Biochemist: A methionine sits on a helix at this site, with charged side chains around it. The target is a flavoprotein domain-containing protein from Candidatus Altarchaeales, possibly just one domain of it.

The target sequence is MKILWCITGAGQFLKECVEILDGNNDIKTVAISEAGEDVLKMYGIKLNTEHKILEKEQGKAFPFCGKVCKGDYDLIIAAPVTSNTVAKLAYGISDSLITVIITQAIKSAIPIYLLPTDISEGYSITPKGRKIYVKVREIDKENIERIAKQGIKILKSPKEIKNLMV

The starting minibinder, 68 residues long, is GPDRLSGLSDDQLLDVIDLINQYAGLTDDEYVDYYRNLRNWTVDELREEFERVGADPAEAEEQLRAVQ

Predicted complex (target, then binder):
Amino acid sequence: MKILWCITGAGQFLKECVEILDGNNDIKTVAISEAGEDVLKMYGIKLNTEHKILEKEQGKAFPFCGKVCKGDYDLIIAAPVTSNTVAKLAYGISDSLITVIITQAIKSAIPIYLLPTDISEGYSITPKGRKIYVKVREIDKENIERIAKQGIKILKSPKEIKNLMV
Amino acid sequence: GPDRLSGLSDDQLLDVIDLINQYAGLTDDEYVDYYRNLRNWTVDELREEFERVGADPAEAEEQLRAVQ
Repeated sequence: MKILWCITGAGQFLKECVEILDGNNDIKTVAISEAGEDVLKMYGIKLNTEHKILEKEQGKAFPFCGKVCKGDYDLIIAAPVTSNTVAKLAYGISDSLITVIITQAIKSAIPIYLLPTDISEGYSITPKGRKIYVKVREIDKENIERIAKQGIKILKSPKEIKNLMV
Repeated sequence: GPDRLSGLSDDQLLDVIDLINQYAGLTDDEYVDYYRNLRNWTVDELREEFERVGADPAEAEEQLRAVQ
């Protein structure tokens, strides 16, 4: 199986997601948004994956996304995904590496599993280790429902990603 | 001290953002925006932001001193 894993700029779930992707040989490529690269740095997390695609290196045309159209990947996992990225997808905005990848995957009928942040209220840990309370906005729930209607499979925890790889 | 925060280490930058976050309740997107842009700010702009988010004046002044 050839998996394309997409990372956006969310701290929630990030450590668990990286532990899963670094431990799996089916992950062919990791695509990382500019904000995702910043968050990895903020949390002091290194990716051990050899094939990384960085949004900041792609230019505005996002030429890497042609590989999605060509069938180079069997599965897209987007985890973790920020509320802003979900909102863009919900309204058909494809102006970033990750939103273009997902849009092309929909058009190519490639399965997409997405783990959004802010899916339940509770505490999250900042890069400095402080606990902060995260509230769920109603618009974020609505946007998740909208992308689910586009055929995107919505995950609730990093644990569910492991079940995809058994 | 310098007019701009360009010399902040990542550690100092995260301390500043954590104080803002304590009072503003930042989304992940907003947290990253501070991380990406705050070094381009002046000390006066940071002071104004602490005031805008309602940070405790004593905590804000201590942080402002620490970044200069």

How do they meet?

Structural biologist: Nothing here is measured in a lab: both the structures and the effect of each change are computed. That methionine, target Met42, touches Leu14 on the binder's first helix and Tyr31 and Tyr35 on its second. Aspartates on the first helix pair with target Lys41, Lys128 and Arg130.

Biochemist: The first step is E62A, in the binder's fourth helix. What happens?

Structural biologist: It ranks about the same. Neither glutamate nor alanine keeps a contact with the target, which probably explains the indifference. The parent sequence, meaning the best so far, keeps Glu62.

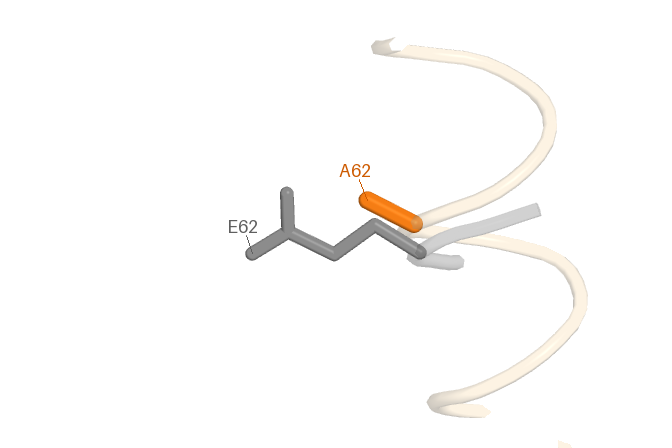
E62A, with the old side chain gray and the new one orange; target residues, blue in the close-ups, are too distant to appear here. Dashes in these pictures mark polar contacts in a single prediction; the text follows the consensus of the predictions, so the two can differ.

Biochemist: What about N21S, in the first helix?

Structural biologist: That ranks far better and is carried forward. Serine rests against target Ile132, as asparagine does. Elsewhere, binder Gly25 gains a backbone hydrogen bond with target Lys135, and binder Asp28 gains contacts with target Gln12 and Asp118, though binder Asp29 loses a hydrogen bond to target Asn84. The smaller side chain may let the neighbouring stretch settle closer.

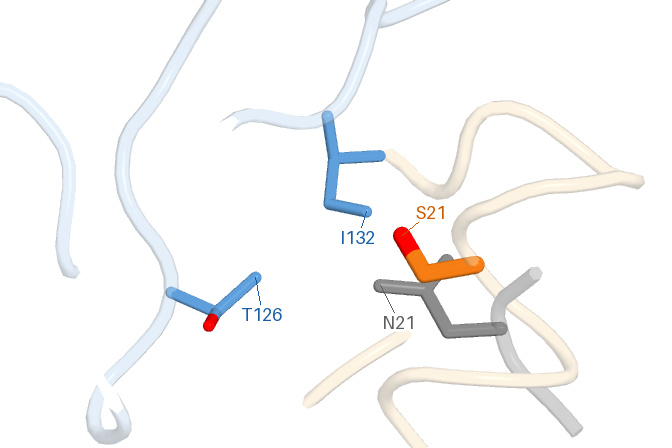
N21S beside target Thr126 and Ile132.

Biochemist: And D29L, early in the second helix?

Structural biologist: It is expected to be a weaker binder, so Asp29 stays. The aspartate hydrogen-bonds to target Thr82 and the backbone of Ser83 and Asn84, whereas leucine only leans on Asn84. This spot seems to want hydrogen-bond acceptors, which a hydrocarbon side chain cannot supply.

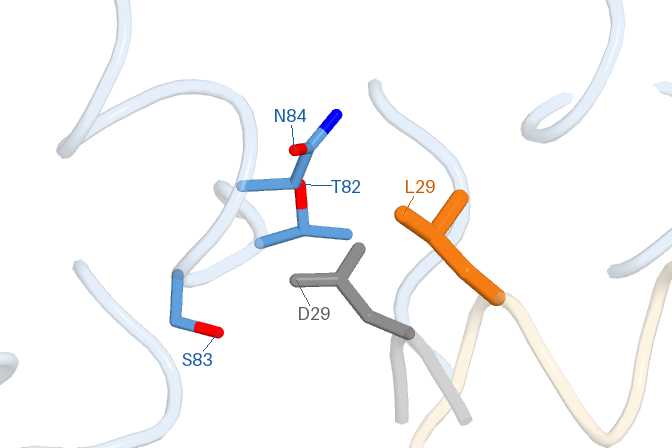
D29L with target Thr82, Ser83 and Asn84.

Biochemist: Further along that helix, what does L38I do?

Structural biologist: The ranking is essentially unchanged, and the parent sequence retains leucine. Neither isomer engages the target consistently, so moving the branch point has little to act on.

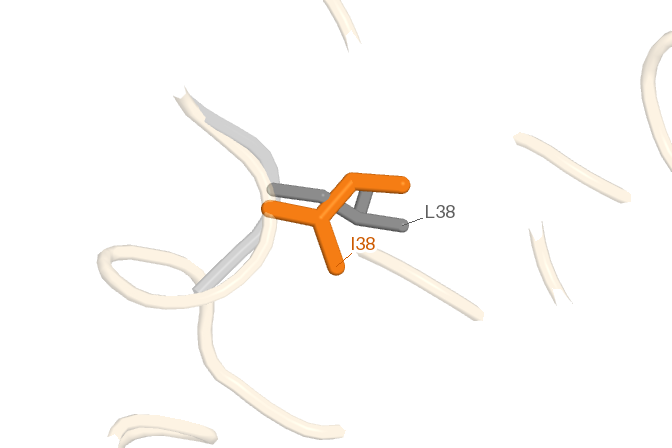
L38I, with no target residue near enough to draw.

Biochemist: How does Y31V, also in the second helix, fare?

Structural biologist: It ranks far worse and is dropped. Binder Tyr31 spans target Met42, Thr126 and Pro127. Valine touches Met42 and Ile132 but misses the other two, and binder Asp18 loses its hold on target Thr126 as well. The large ring probably fills the space between the target's helix and its Pro127 loop.

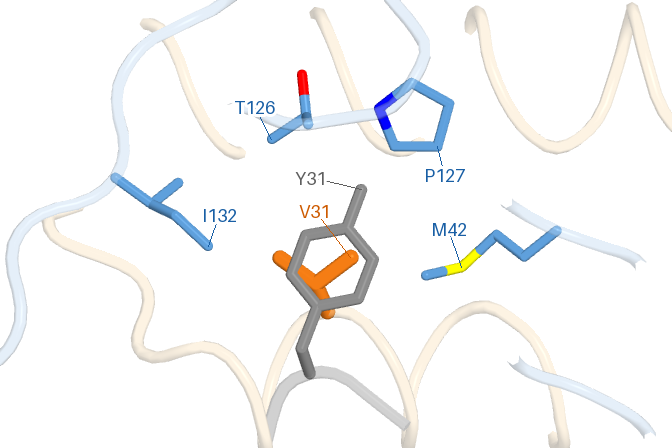
Y31V among target Met42, Thr126, Pro127 and Ile132.

Biochemist: Suppose D11A in the first helix comes with D28N and D29V in the second?

Structural biologist: That variant is expected to be a far weaker binder and is set aside. In the parent sequence, Asp11 pairs with target Lys128, Asp28 bonds to the backbone of target Gly11 and Gln12, and Asp29 holds target Thr82 through Asn84. The variant cannot be placed reliably. Removing three carboxylates may cost too much anchoring, but I cannot divide the blame.

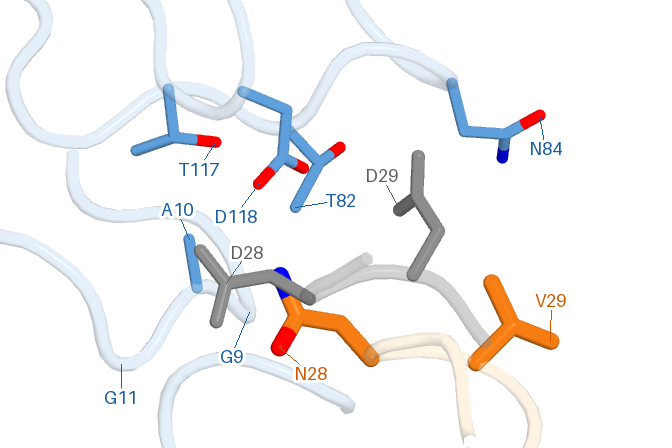
D28N and D29V near target Gly11, Thr82, Asn84 and Asp118.

Biochemist: What comes of D15Q, in the first helix?

Structural biologist: It ranks worse, so aspartate remains. Binder Asp15 lies against target Lys128 and forms a salt bridge, while neutral glutamine only grazes the lysine. A new hydrogen bond from binder Gln22 to target Arg130 apparently does not make up for the lost charge pairing.

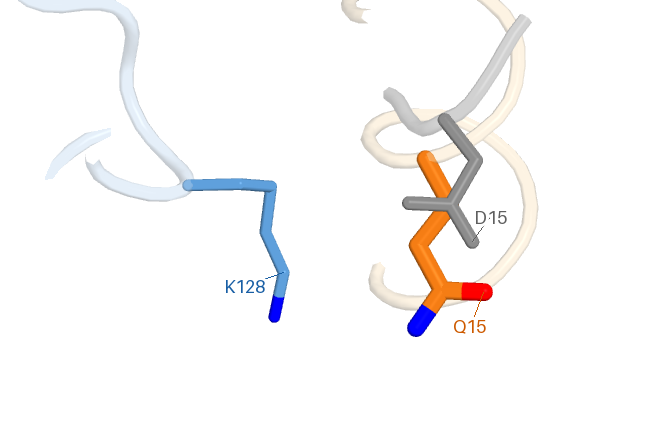
D15Q next to target Lys128.

Biochemist: And V32S, in the second helix?

Structural biologist: A weaker binder is expected, and the change is not kept. Valine sits against target Val39; serine merely brushes target Gly9, Val39 and Met42. Binder Arg36 also loses its salt bridge to target Glu34. A small polar group likely leaves this greasy patch poorly covered.

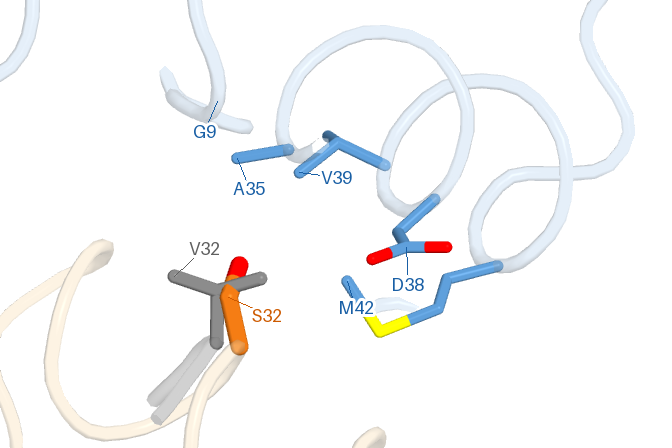
V32S with target Gly9, Ala35, Asp38, Val39 and Met42.

Biochemist: Back in the first helix, what about D18Q?

Structural biologist: It ranks far worse, and Asp18 stays. The aspartate hydrogen-bonds to target Thr126 and lies against Arg130. With glutamine, no dependable arrangement of the complex emerges, so I have no new contacts to describe. Both the short reach and the negative charge may matter beside that arginine.

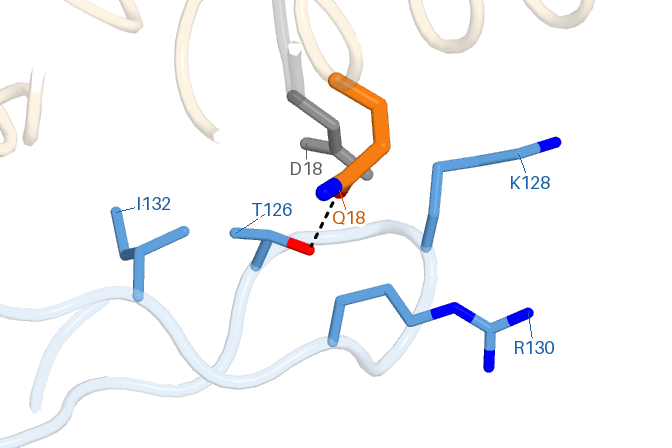
D18Q with target Thr126, Lys128, Arg130 and Ile132.

Biochemist: L26M lies in the loop between those helices. What is its effect?

Structural biologist: It is expected to be a stronger binder, and Met26 joins Ser21 in the parent sequence. Leucine hardly reaches target Val134, whereas Met26 makes a backbone-to-backbone hydrogen bond with target Tyr133. Binder Asp28 gains bonds to target Ser124 and Tyr133, although binder Asp18 lets go of target Thr126. Since methionine's new bond uses main-chain atoms, its unbranched side chain probably helps indirectly, by letting the loop align with the target's strand.

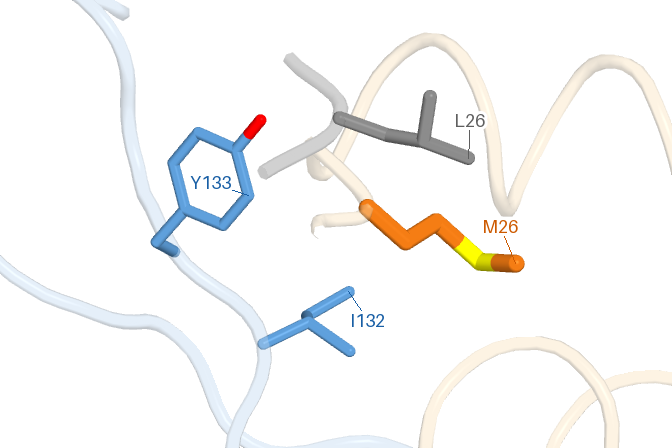
L26M alongside target Ile132 and Tyr133.

Biochemist: How do D11E, D28S and V32Y do together?

Structural biologist: They rank far worse, and none is kept. Binder Glu11 preserves the salt bridge to target Lys128. Ser28 bonds to target Asp118 but lacks aspartate's bonds to the Gly11 and Gln12 backbone. Tyr32 reaches target Ala35 and Asp38 as well as Val39, while binder Tyr35 loses contact with Asp38. Lost backbone bonds or crowding by the ring could be responsible; this step cannot separate them.

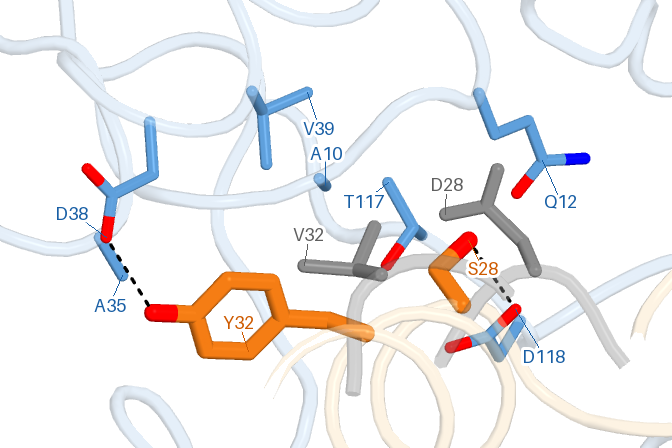
D28S and V32Y with target Ala10, Gln12, Ala35, Asp38, Val39 and Asp118.

Biochemist: What about L14I and S21D in the first helix, with Y35F in the second?

Structural biologist: The expectation is a much weaker binder, so the parent sequence stands. There, Leu14 rests on target Pro127 and Lys128, Ser21 skims target Arg130 and Ile132, and Tyr35 hydrogen-bonds to target Lys41. The variant's placement is too uncertain to read. A charge beside Ile132, the missing hydroxyl and isoleucine's different branching are all possible causes.

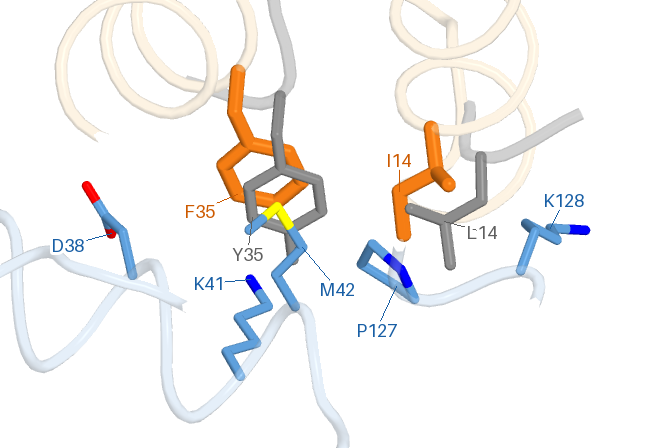
L14I and Y35F with target Asp38, Lys41, Met42, Pro127 and Lys128.

Biochemist: And L14F and S21A in the first helix, with V32L in the second?

Structural biologist: This set ranks better, and all three enter the parent sequence. Phe14 adds target Met42 to the contacts with Pro127 and Lys128. Ala21 settles against target Ile132, and Leu32 covers target Ala35 as well as Val39. Fuller hydrophobic packing is a plausible reason, though no single change can take the credit. Binder Asp15 also gains a salt bridge to target Arg130, while binder Asp10 loses its bridge to target Lys41.

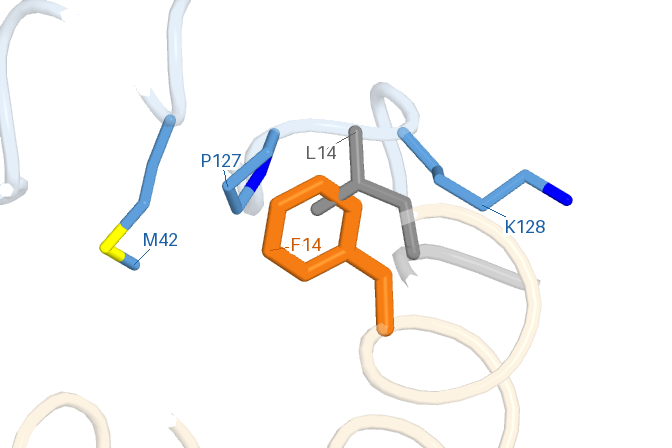
L14F with target Met42, Pro127 and Lys128.

Biochemist: What follows from combining D11N, D28N and E30D?

Structural biologist: They rank about level with the parent sequence, which is retained. Binder Asn11 gives up the salt bridge to target Lys128, and the shorter Asp30 loses glutamate's bridge to target Lys135. Asn28 keeps the bonds to the backbone of target Gly11 and Gln12, and hydrogen-bonds to target Asp118 without aspartate's charge repulsion. Gains may offset losses, or those bridges may matter little.

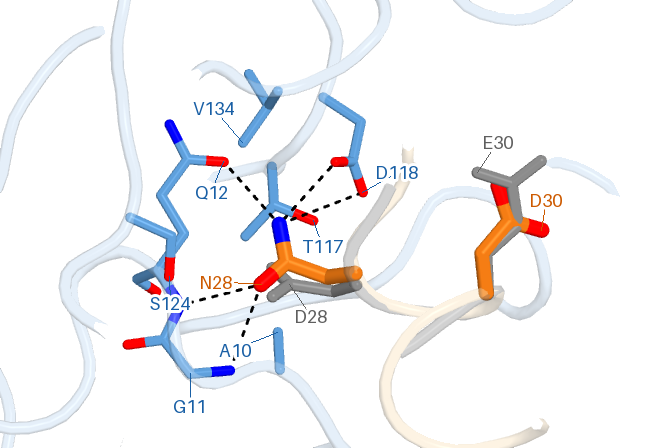
D28N and E30D with target Ala10, Gly11, Gln12, Thr117 and Asp118.

Biochemist: Take A24T, at the end of the first helix, with E30N and L32F. What then?

Structural biologist: That ranks far worse and is discarded. Thr24, like alanine, only grazes target Lys135, and Asn30 loses the bridge to it. Phe32 keeps target Val39 but trades Ala35 for Met42, while binder Asp28 loses its bond to target Thr117. The previous step also loses the Lys135 bridge without a net cost, so I suspect the bulky ring or the threonine, though neither is isolated.

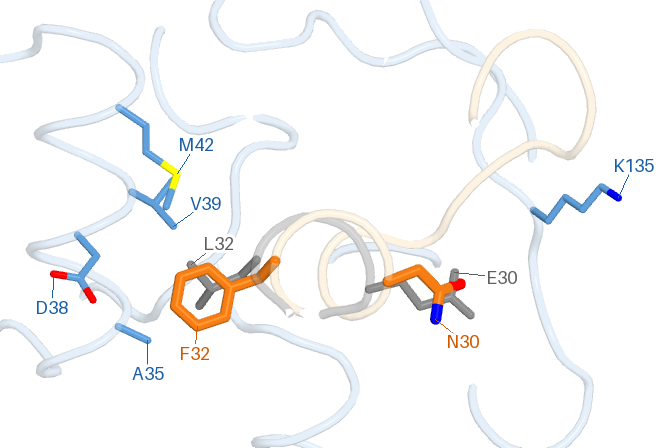
L32F and E30N with target Ala35, Asp38, Val39, Met42 and Lys135.

Biochemist: How about D15W, together with G25T and M26D in the loop?

Structural biologist: It is expected to be a far weaker binder and goes no further. In the parent sequence, Asp15 bridges to target Lys128 and Arg130, Gly25 lightly touches target Tyr133 and Lys135, and Met26 pairs with their backbone. The variant finds no trustworthy position. Tryptophan removes a charge, and replacing flexible glycine could reshape the loop, but the cause is unresolved.

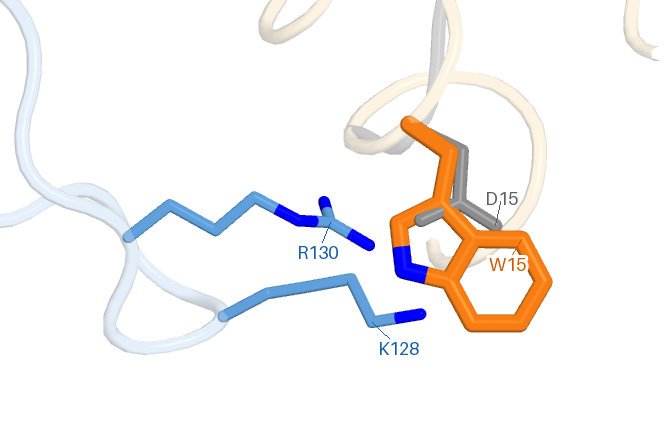
D15W laid onto the parent sequence's pose, beside target Lys128 and Arg130.

Biochemist: What does M26R do alone?

Structural biologist: It ranks far worse, so methionine stays. The backbone bonds to target Tyr133 and Lys135 give way to glancing contacts with Ile132, Tyr133 and Val134. A positive side chain may sit poorly on this hydrophobic stretch near Lys135, pulling the loop out of line.

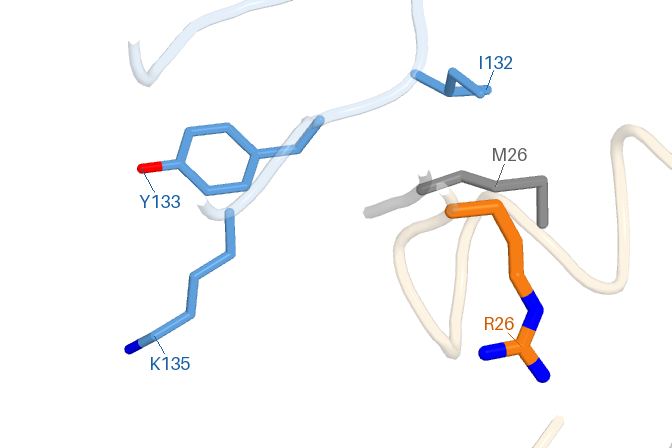
M26R with target Ile132, Tyr133 and Lys135.

Biochemist: And T27N, next door in the loop?

Structural biologist: There is no real difference in rank, and threonine is retained. Binder Thr27 touches target Asp118 and Lys135; asparagine keeps only Asp118. Binder Met26 and Glu30 also lose their bonds to Lys135, which suggests that this lysine is a secondary partner.

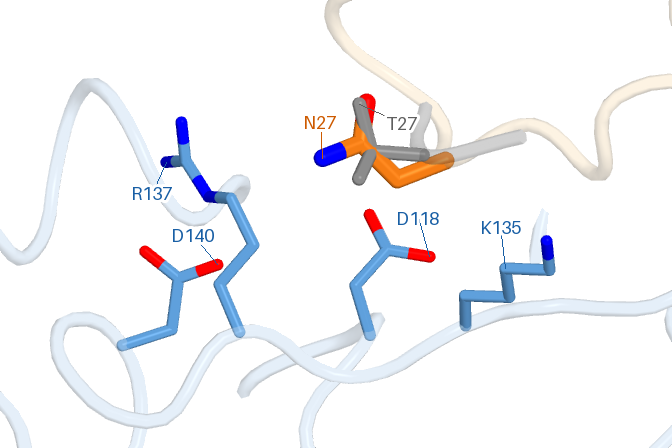
T27N with target Asp118, Lys135, Arg137 and Asp140.

Biochemist: Which design comes out best overall?

Structural biologist: The one carrying L14F, N21A by way of serine, L26M and V32L. It ranks far better than the start, and its interface is predicted with confidence.

Its sequence is GPDRLSGLSDDQLFDVIDLIAQYAGMTDDEYLDYYRNLRNWTVDELREEFERVGADPAEAEEQLRAVQ

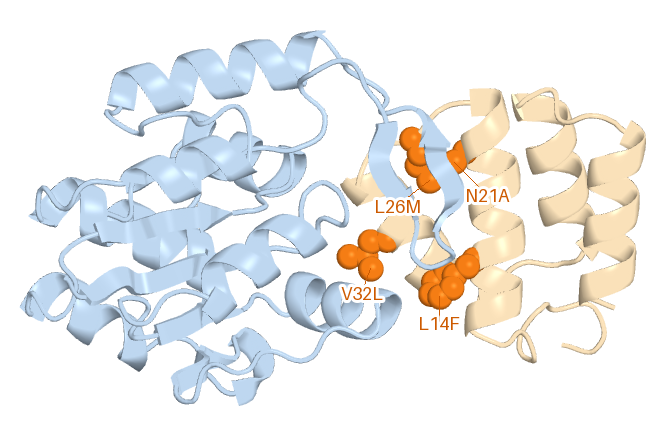
The whole final complex, with the target pale blue, the binder pale orange and side chains that differ from the start as orange spheres.

Biochemist: So what does this target want from a binder?

Structural biologist: The predictions favor a hydrophobic centre with polar anchors on either side. In the centre, binder Tyr31 spans target Met42 and Pro127, joined by Phe14, whose own contribution is not isolated. Binder position 32 suits valine or leucine against target Val39, and position 21 suits a small serine or alanine against target Ile132.

On one side, binder Asp15 and Asp18 meet target Thr126, Lys128 and Arg130. On the other, binder Asp29 bonds to target Thr82 through Asn84, and binder Asp28, or perhaps asparagine, bonds to the backbone of target Gly11 and Gln12. In the binder's loop, Met26 supports backbone pairing with target Tyr133.

The predictions argue against glutamine at binder positions 15 or 18, arginine at 26, leucine at 29, valine at 31 and serine at 32. Aromatic rings at 32 also look risky, though that evidence comes only from combined changes.